# Tuning a nanobody against Cu-Zn superoxide dismutase

The target is a eukaryotic Cu-Zn superoxide dismutase: MVKAVAVVRGDSTVKGIVTFEQASESEPTTVSWEISGNDPNALRGFHIHQFGDNTNGCTSAGPHFNPFGKNHGAPEDSERHVGDLGNITTDANGVAKGAKQDSLIKLFGENSILGRTVVVHSGTDDLGKGGHPDSLKTGNAGGRPACGVIGFSS

The starting binder is a nanobody: QVQLQESGGGLVQAGGSLRLSCAASGSISSLLLVGWYRQAPGKQRELVAHSFRGSSTEYADSVKGRFTISRDNAKNTVYLQMNSLKPEDTAVYYCNAARKTSGGKEYKYWGQGTQVTVSS

Co-folded model of the target and the binder:
């Protein structure tokens, strides 16, 4: 069992916690979030980016974590970045709280997400299906109002 | 501007079915997403289902396996098929759509709502 946490924040009102738990490398990873300060009733891109580098805020985290060189997609697509966790949904108070399992992100091995950055984007991830030039790269999800480096938790 | 008009609400007994319709004033095939939200008395508005451009769909956990969102692009209409209805599904149901400009700005549109009442 490995547990990890990211404290999500930035130069914005968006803040919160993302947690990750994985029992073993062969088991899916459980991702849980509680993030506040967003617009109400909205979808926001939710992705793991390559670097745990916040030296230039969330921008220095780099591109989506994509060790296999694939196009951006939905979490359920076979064609996706490892970091492609889709959207989180905010409630009427601008709070996103939820959990899901993902089979592609890992807390073990050479493609571990530990030390990388989770980013909550300023717009909706079109899941690679938006027909925009950036759909297959970023989901056209917009800027990066908040992010957090993923570290071991107790 | 996109105008959205819901219909098909009403009173139904628990275990029953209803199909909601949402007529759009413009092409739904060009929208980022279309969907349904609901609001029960004294509760906050909550997501029921989204249909993204293409074939991707999302459902709230509370309705998975019972509700199906679909669209008819030729009629510019979005549907919500609601089966195995429960009293807790009682709410005003709102059609929703989003459009994203080439500059990345998102616009959201809401219908006026249709009442669904599920009696026990």
């Amino acid at each position: 069992m490995v547990k990890a946490v990211a404290v999500v924040r930035g130069d914005s009102t968006v803040k919160g916690i993302v947690t990750f738990e994985q029992a073993s490398e062969s088991e899916p990873t459980t991702v849980s979030w509680e993030i506040s300060g967003n617009d109400p009733n909205a979808l926001r891109g939710f992705h793991i980016h390559q670097f745990g580098d916040n030296t230039n805020g969330c921008t220095s985290a780099g591109p989506h974590f994509n060790p296999f060189g694939k196009n951006h997609g939905a979490p359920e697509d076979s064609e996706r970045h490892v970091g492609d966790l889709g959207n989180i949904t905010t409630d009427a108070n601008g709070v996103a709280k939820g959990a899901k399992q993902d089979s592609l992100i890992k807390l073990f091995g050479e493609n571990s997400i530990l030390g990388r950055t989770v980013v909550v984007h300023s717009g909706t991830d079109d899941l690679g299906k938006g027909g925009h030039p950036d759909s297959l790269k970023t989901g056209n999800a917009g800027g990066r109002p908040a992010c957090g480096v993923i570290g071991f938790s107790s | 501007q996109v105008q959205l008009q819901e219909s098909g609400g009403g009173l139904v007994q628990a275990g029953g079915s209803l199909r909601l319709s949402c007529a759009a004033s413009g092409s739904i095939s060009s929208l980022l997403l279309v969907g349904w939200y609901r609001q029960a008395p004294g509760k906050q508005r909550e997501l029921v289902a989204h249909s993204f451009r293409g074939s991707s769909t999302e459902y709230a956990d509370s309705v998975k396996g019972r509700f199906t969102i679909s669209r008819d692009n030729a009629k510019n209409t979005v549907y919500l098929q609601m089966n195995s209805l429960k009293p807790e599904d009682t709410a005003v149901y709102y059609c929703n759509a989003a459009r994203k400009t080439s500059g990345g700005k998102e616009y959201k549109y809401w219908g006026q709502g249709t009442q669904v009442t599920v009696s026990s």

Numbering is sequential along each chain and follows no antibody scheme. All structures and outcomes here are computed rather than measured.

The site spans strands and loops of the target. On the strands, target Leu43 meets binder Leu33, His50 and Phe52, while target Asn41 lies against the nanobody's framework residues Tyr37 and Trp110. The target loop stretch from Gly123 to Asn140 receives contacts from all three of the nanobody's binding loops, CDR1, CDR2 and CDR3. Every change is made in the binder, and each mutant is compared with the current lead, initially the starting design.

## 1. R53S and S102D

Arg53 in CDR2 hydrogen-bonds to the backbone of target Gly130, and Ser102 in CDR3 grazes target His132. The mutant is predicted to bind about as favorably as the current lead, which stays in place.

Ser53 only brushes target Lys129, Asp102 still grazes His132, and binder Ser56 loses a hydrogen bond to Lys129. The lost bonds may be worth little, unless the changes offset each other.

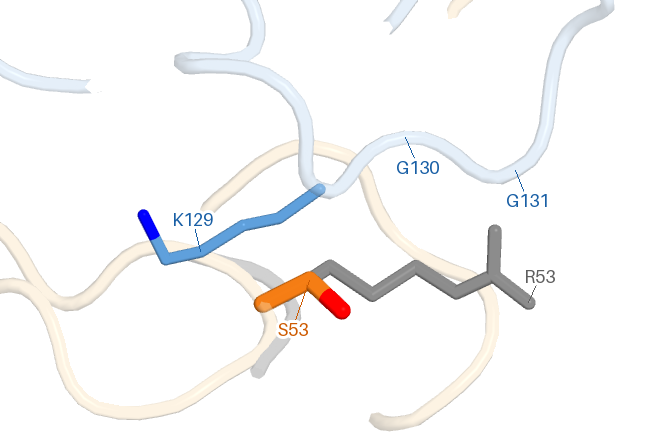
R53S near target Lys129, Gly130 and Gly131, with the old side chain gray, the new one orange and target residues blue. In every panel, a dashed line is a polar contact in that particular model; the discussion ignores those that don't recur across predictions.

## 2. E106S and K108P

In CDR3, Glu106 lies against target Gly123 and Thr124, hydrogen-bonding to the threonine's backbone and side chain. Lys108 bonds to the backbone of target Pro40 and Asn41. The mutant is predicted to be a far weaker binder and is dropped.

It cannot be placed reliably on the target. Serine may be too short to replace glutamate, and proline may distort the loop, but their effects cannot be separated.

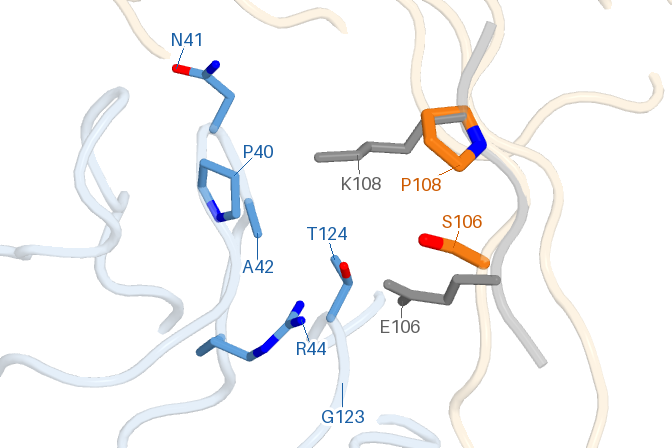
E106S and K108P, laid onto the lead's pose, near target Pro40, Asn41, Gly123 and Thr124.

## 3. L32N and S102T

Leu32 in CDR1 rests against target Thr124 and Asp126, while Ser102 skims target His132. Together these changes greatly hurt modelled binding, and the lead stands.

No dependable binding geometry emerges. Losing leucine's nonpolar surface is a plausible cause, although the pairing leaves this unproven.

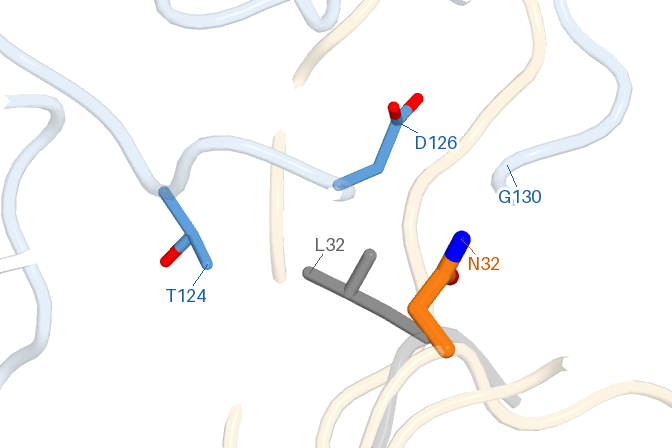
L32N, laid onto the lead's pose, near target Thr124, Asp126 and Gly130.

## 4. K100L

Lys100 in CDR3 hydrogen-bonds to the backbone of target Thr124 and Asn140. The mutant is predicted to bind less favorably than the current lead, so lysine stays.

Its position on the target is uncertain. Lysine's amino group can donate hydrogen bonds to backbone carbonyls and leucine's side chain cannot, which probably explains the loss.

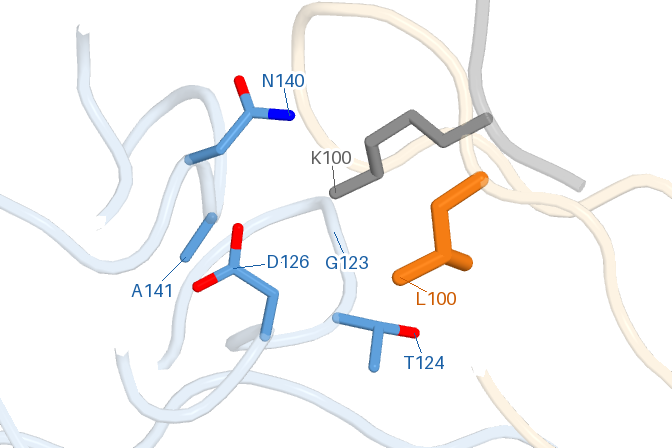
K100L near target Thr124, Asp126 and Asn140.

## 5. L32I and E106G

Leu32 and Glu106 both contact target Thr124, and also touch target Asp126 and Gly123, respectively. The mutant is computed to be a much weaker binder and is discarded.

The model offers no trustworthy contacts. Glycine removes a hydrogen-bonding side chain and may loosen CDR3, while isoleucine branches closer to the backbone than leucine and may fit differently. Either could be responsible.

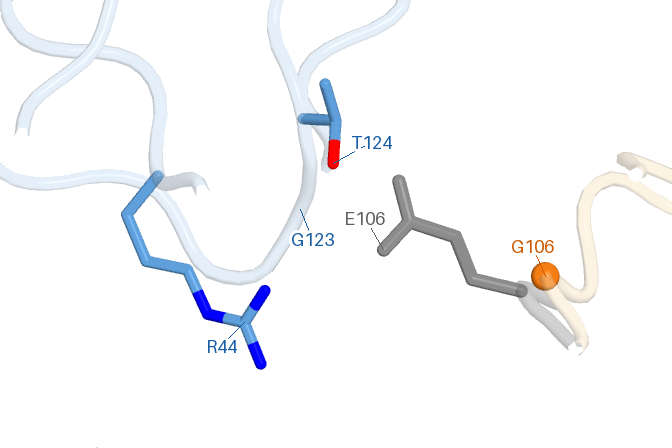
E106G, laid onto the lead's pose, near target Arg44, Gly123 and Thr124.

## 6. L32N and S56D

Leu32 covers target Thr124 and Asp126, and Ser56 in CDR2 touches and hydrogen-bonds to target Lys129. The pair sharply reduces predicted binding and is not kept.

The complex is too uncertain to show whether Asp56 pairs with Lys129. Both mutants containing Asn32 fare badly, which casts suspicion on it without isolating it.

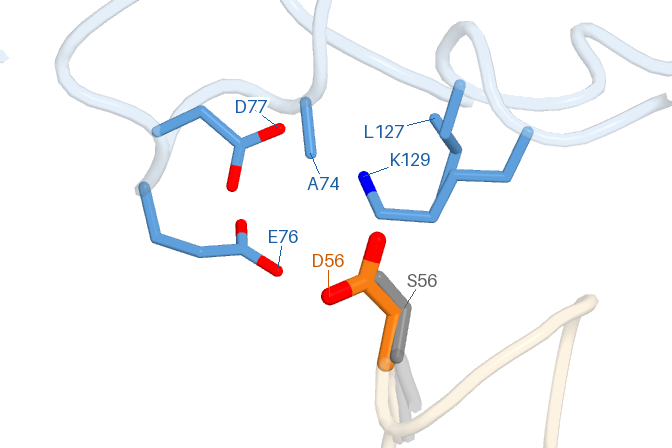
S56D, laid onto the lead's pose, near target Glu76, Asp77 and Lys129.

## 7. R53G and K108D

Both original residues bond to the target backbone, Arg53 at Gly130 and Lys108 at Pro40 and Asn41. This mutant is computed to bind far less favorably than the current lead and is set aside.

No reliable arrangement is found. Aspartate is short, negative and poorly suited to backbone carbonyls. Since mutant 1 tolerates losing Arg53, K108D is the likelier cause, though glycine could also unsettle CDR2.

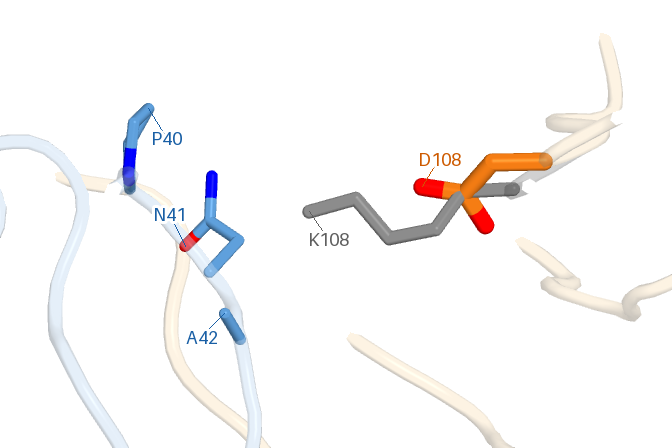
K108D, laid onto the lead's pose, near target Pro40, Asn41 and Ala42.

## 8. S55G

Ser55 in CDR2 has no consistent contact with the target. The mutant is predicted to be a stronger binder and becomes the current lead.

Gly55 makes no lasting contact either, and neighboring Ser56 loses its hydrogen bond to target Lys129. These contacts do not explain the gain, but glycine may let the loop turn more comfortably.

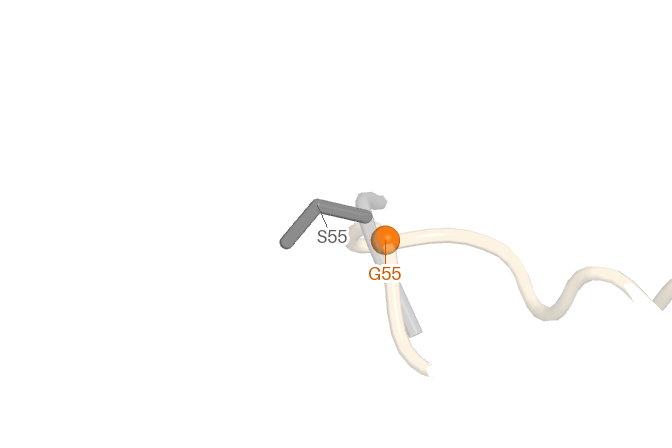
S55G, with no target residue close enough to be drawn.

## 9. S56M

In the new lead, Ser56 hydrogen-bonds to target Glu76. Changing it to methionine hurts computed binding, so serine remains.

Met56 lies against Glu76 without the hydrogen bond. A small hydroxyl probably suits this charged partner better than a long nonpolar side chain does.

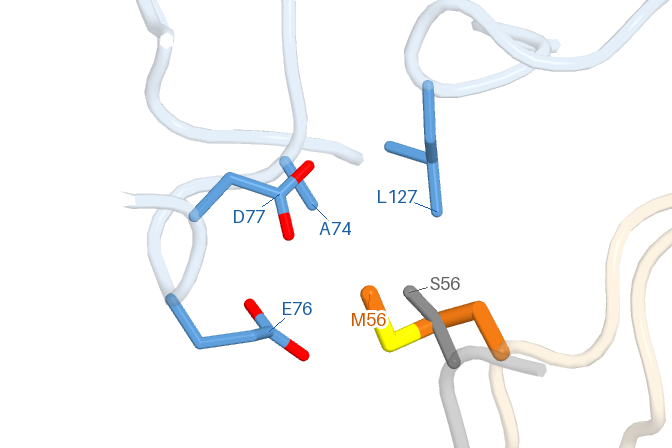
S56M near target Ala74, Glu76, Asp77 and Leu127.

## 10. S102T

Ser102 makes only glancing contact with target His132. The modelled mutant binds about as favorably as the current lead and is not adopted.

Thr102 forms a backbone hydrogen bond to His132, with no evident benefit. Its neutrality here suggests that L32N drives the loss in mutant 3.

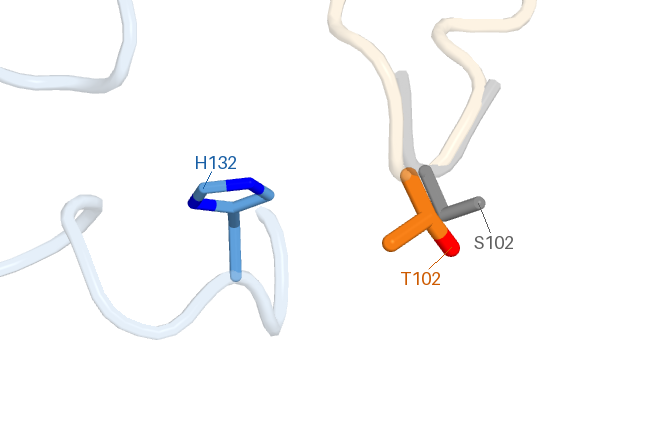
S102T beside target His132.

## 11. A98L

Ala98 in CDR3 has no persistent target contact. The mutant is expected to be a stronger binder and takes over as the current lead.

Leu98 reaches target Thr124, and binder Glu58 gains a hydrogen bond to target Thr89. The larger side chain probably fills spare space beside Thr124, whose methyl group offers some nonpolar surface.

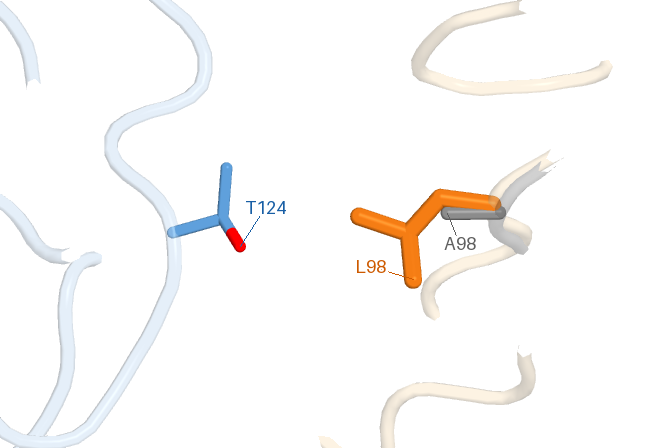
A98L beside target Thr124.

## 12. V34M and E58D

Val34 in CDR1 makes no regular target contact, while Glu58 in CDR2 hydrogen-bonds to target Thr89. The pair helps predicted binding, and both changes are carried forward.

Met34 likewise has no steady partner, and Asp58 scarcely reaches Thr89. Binder Leu47, in the framework, regains a contact with Thr89 that it makes in the starting design. The shorter acid may leave it room, or methionine may adjust the nanobody's internal packing; neither change can be credited alone.

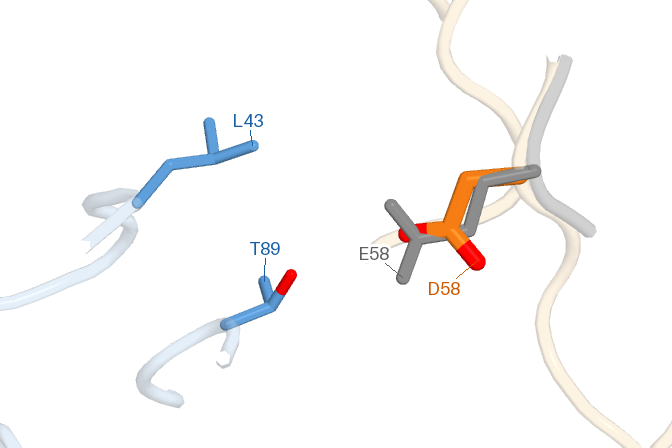
E58D near target Leu43 and Thr89.

## 13. K108H

Lys108 still bonds to the backbone of target Pro40 and Asn41. In the modelled complex, the mutant binds about as well as the current lead, which keeps its lysine.

His108 only brushes Asn41, so the lysine's bonds appear dispensable. The losses in mutants 2 and 7 may therefore reflect proline and aspartate in particular, or the accompanying changes.

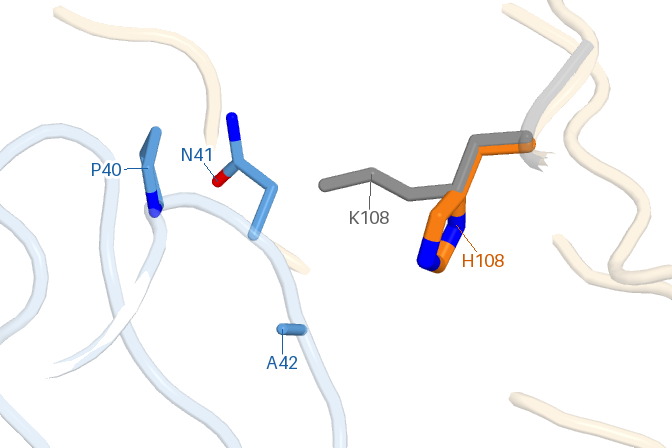
K108H near target Pro40, Asn41 and Ala42.

## 14. L33V and G103S

Leu33 in CDR1 sits against target Leu43, and Gly103 in CDR3 has no stable target contact. The mutant is predicted to be a stronger binder and becomes the current lead.

Val33 keeps the Leu43 contact and Ser103 gains none, so the contacts leave the improvement unexplained. Valine might fit more neatly, or serine might restrain CDR3.

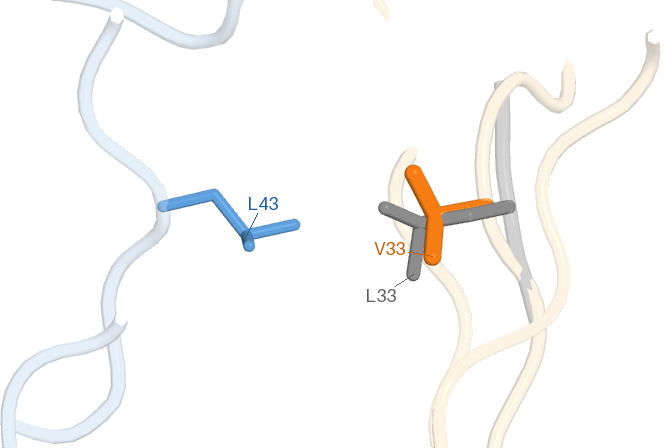
L33V beside target Leu43.

## 15. S102V

Ser102 now makes a backbone hydrogen bond to target His132. Valine neither helps nor hurts modelled binding appreciably, and the lead is unchanged.

Val102 keeps that bond, consistent with an interaction that depends little on the side chain.

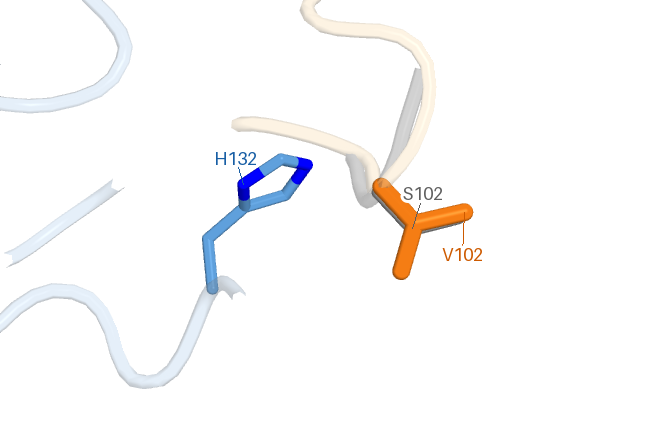
S102V beside target His132.

## What the target favors

The best design overall is mutant 14: QVQLQESGGGLVQAGGSLRLSCAASGSISSLLVMGWYRQAPGKQRELVAHSFRGGSTDYADSVKGRFTISRDNAKNTVYLQMNSLKPEDTAVYYCNALRKTSSGKEYKYWGQGTQVTVSS

It carries L33V, V34M, S55G, E58D, A98L and G103S. It is predicted to bind far better than the starting design, and its interface is modelled with confidence.

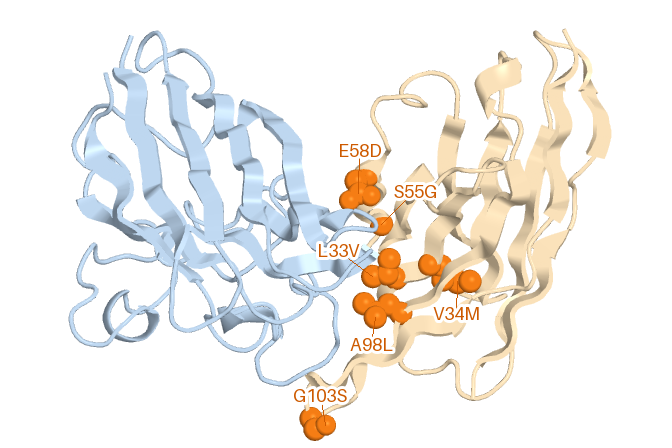
The final complex, with the target pale blue, the binder pale orange and side chains that differ from the start as orange spheres.

The predictions favor surrounding target Thr124 with nonpolar side chains at binder positions 32 and 98 and hydrogen bonds from Lys100 and Glu106. Single changes support Leu98 and Lys100, whereas the evidence for Leu32 and Glu106 comes from pairs. On the strands, binder Val33, His50 and Phe52 cover target Leu43, with framework contacts to target Asn41 and Thr89 alongside.

In CDR2, the models prefer glycine at 55 and a small hydrogen-bonding side chain at 56, facing target Glu76. Met34 with Asp58, and Val33 with Ser103, are supported only as pairs. Position 102 accepts serine, threonine or valine, and 108 accepts lysine or histidine. The predictions argue against replacing the polar groups at 56 or 100 with nonpolar ones and, less certainly, against altering Leu32, shortening Glu106, or placing proline or aspartate at 108.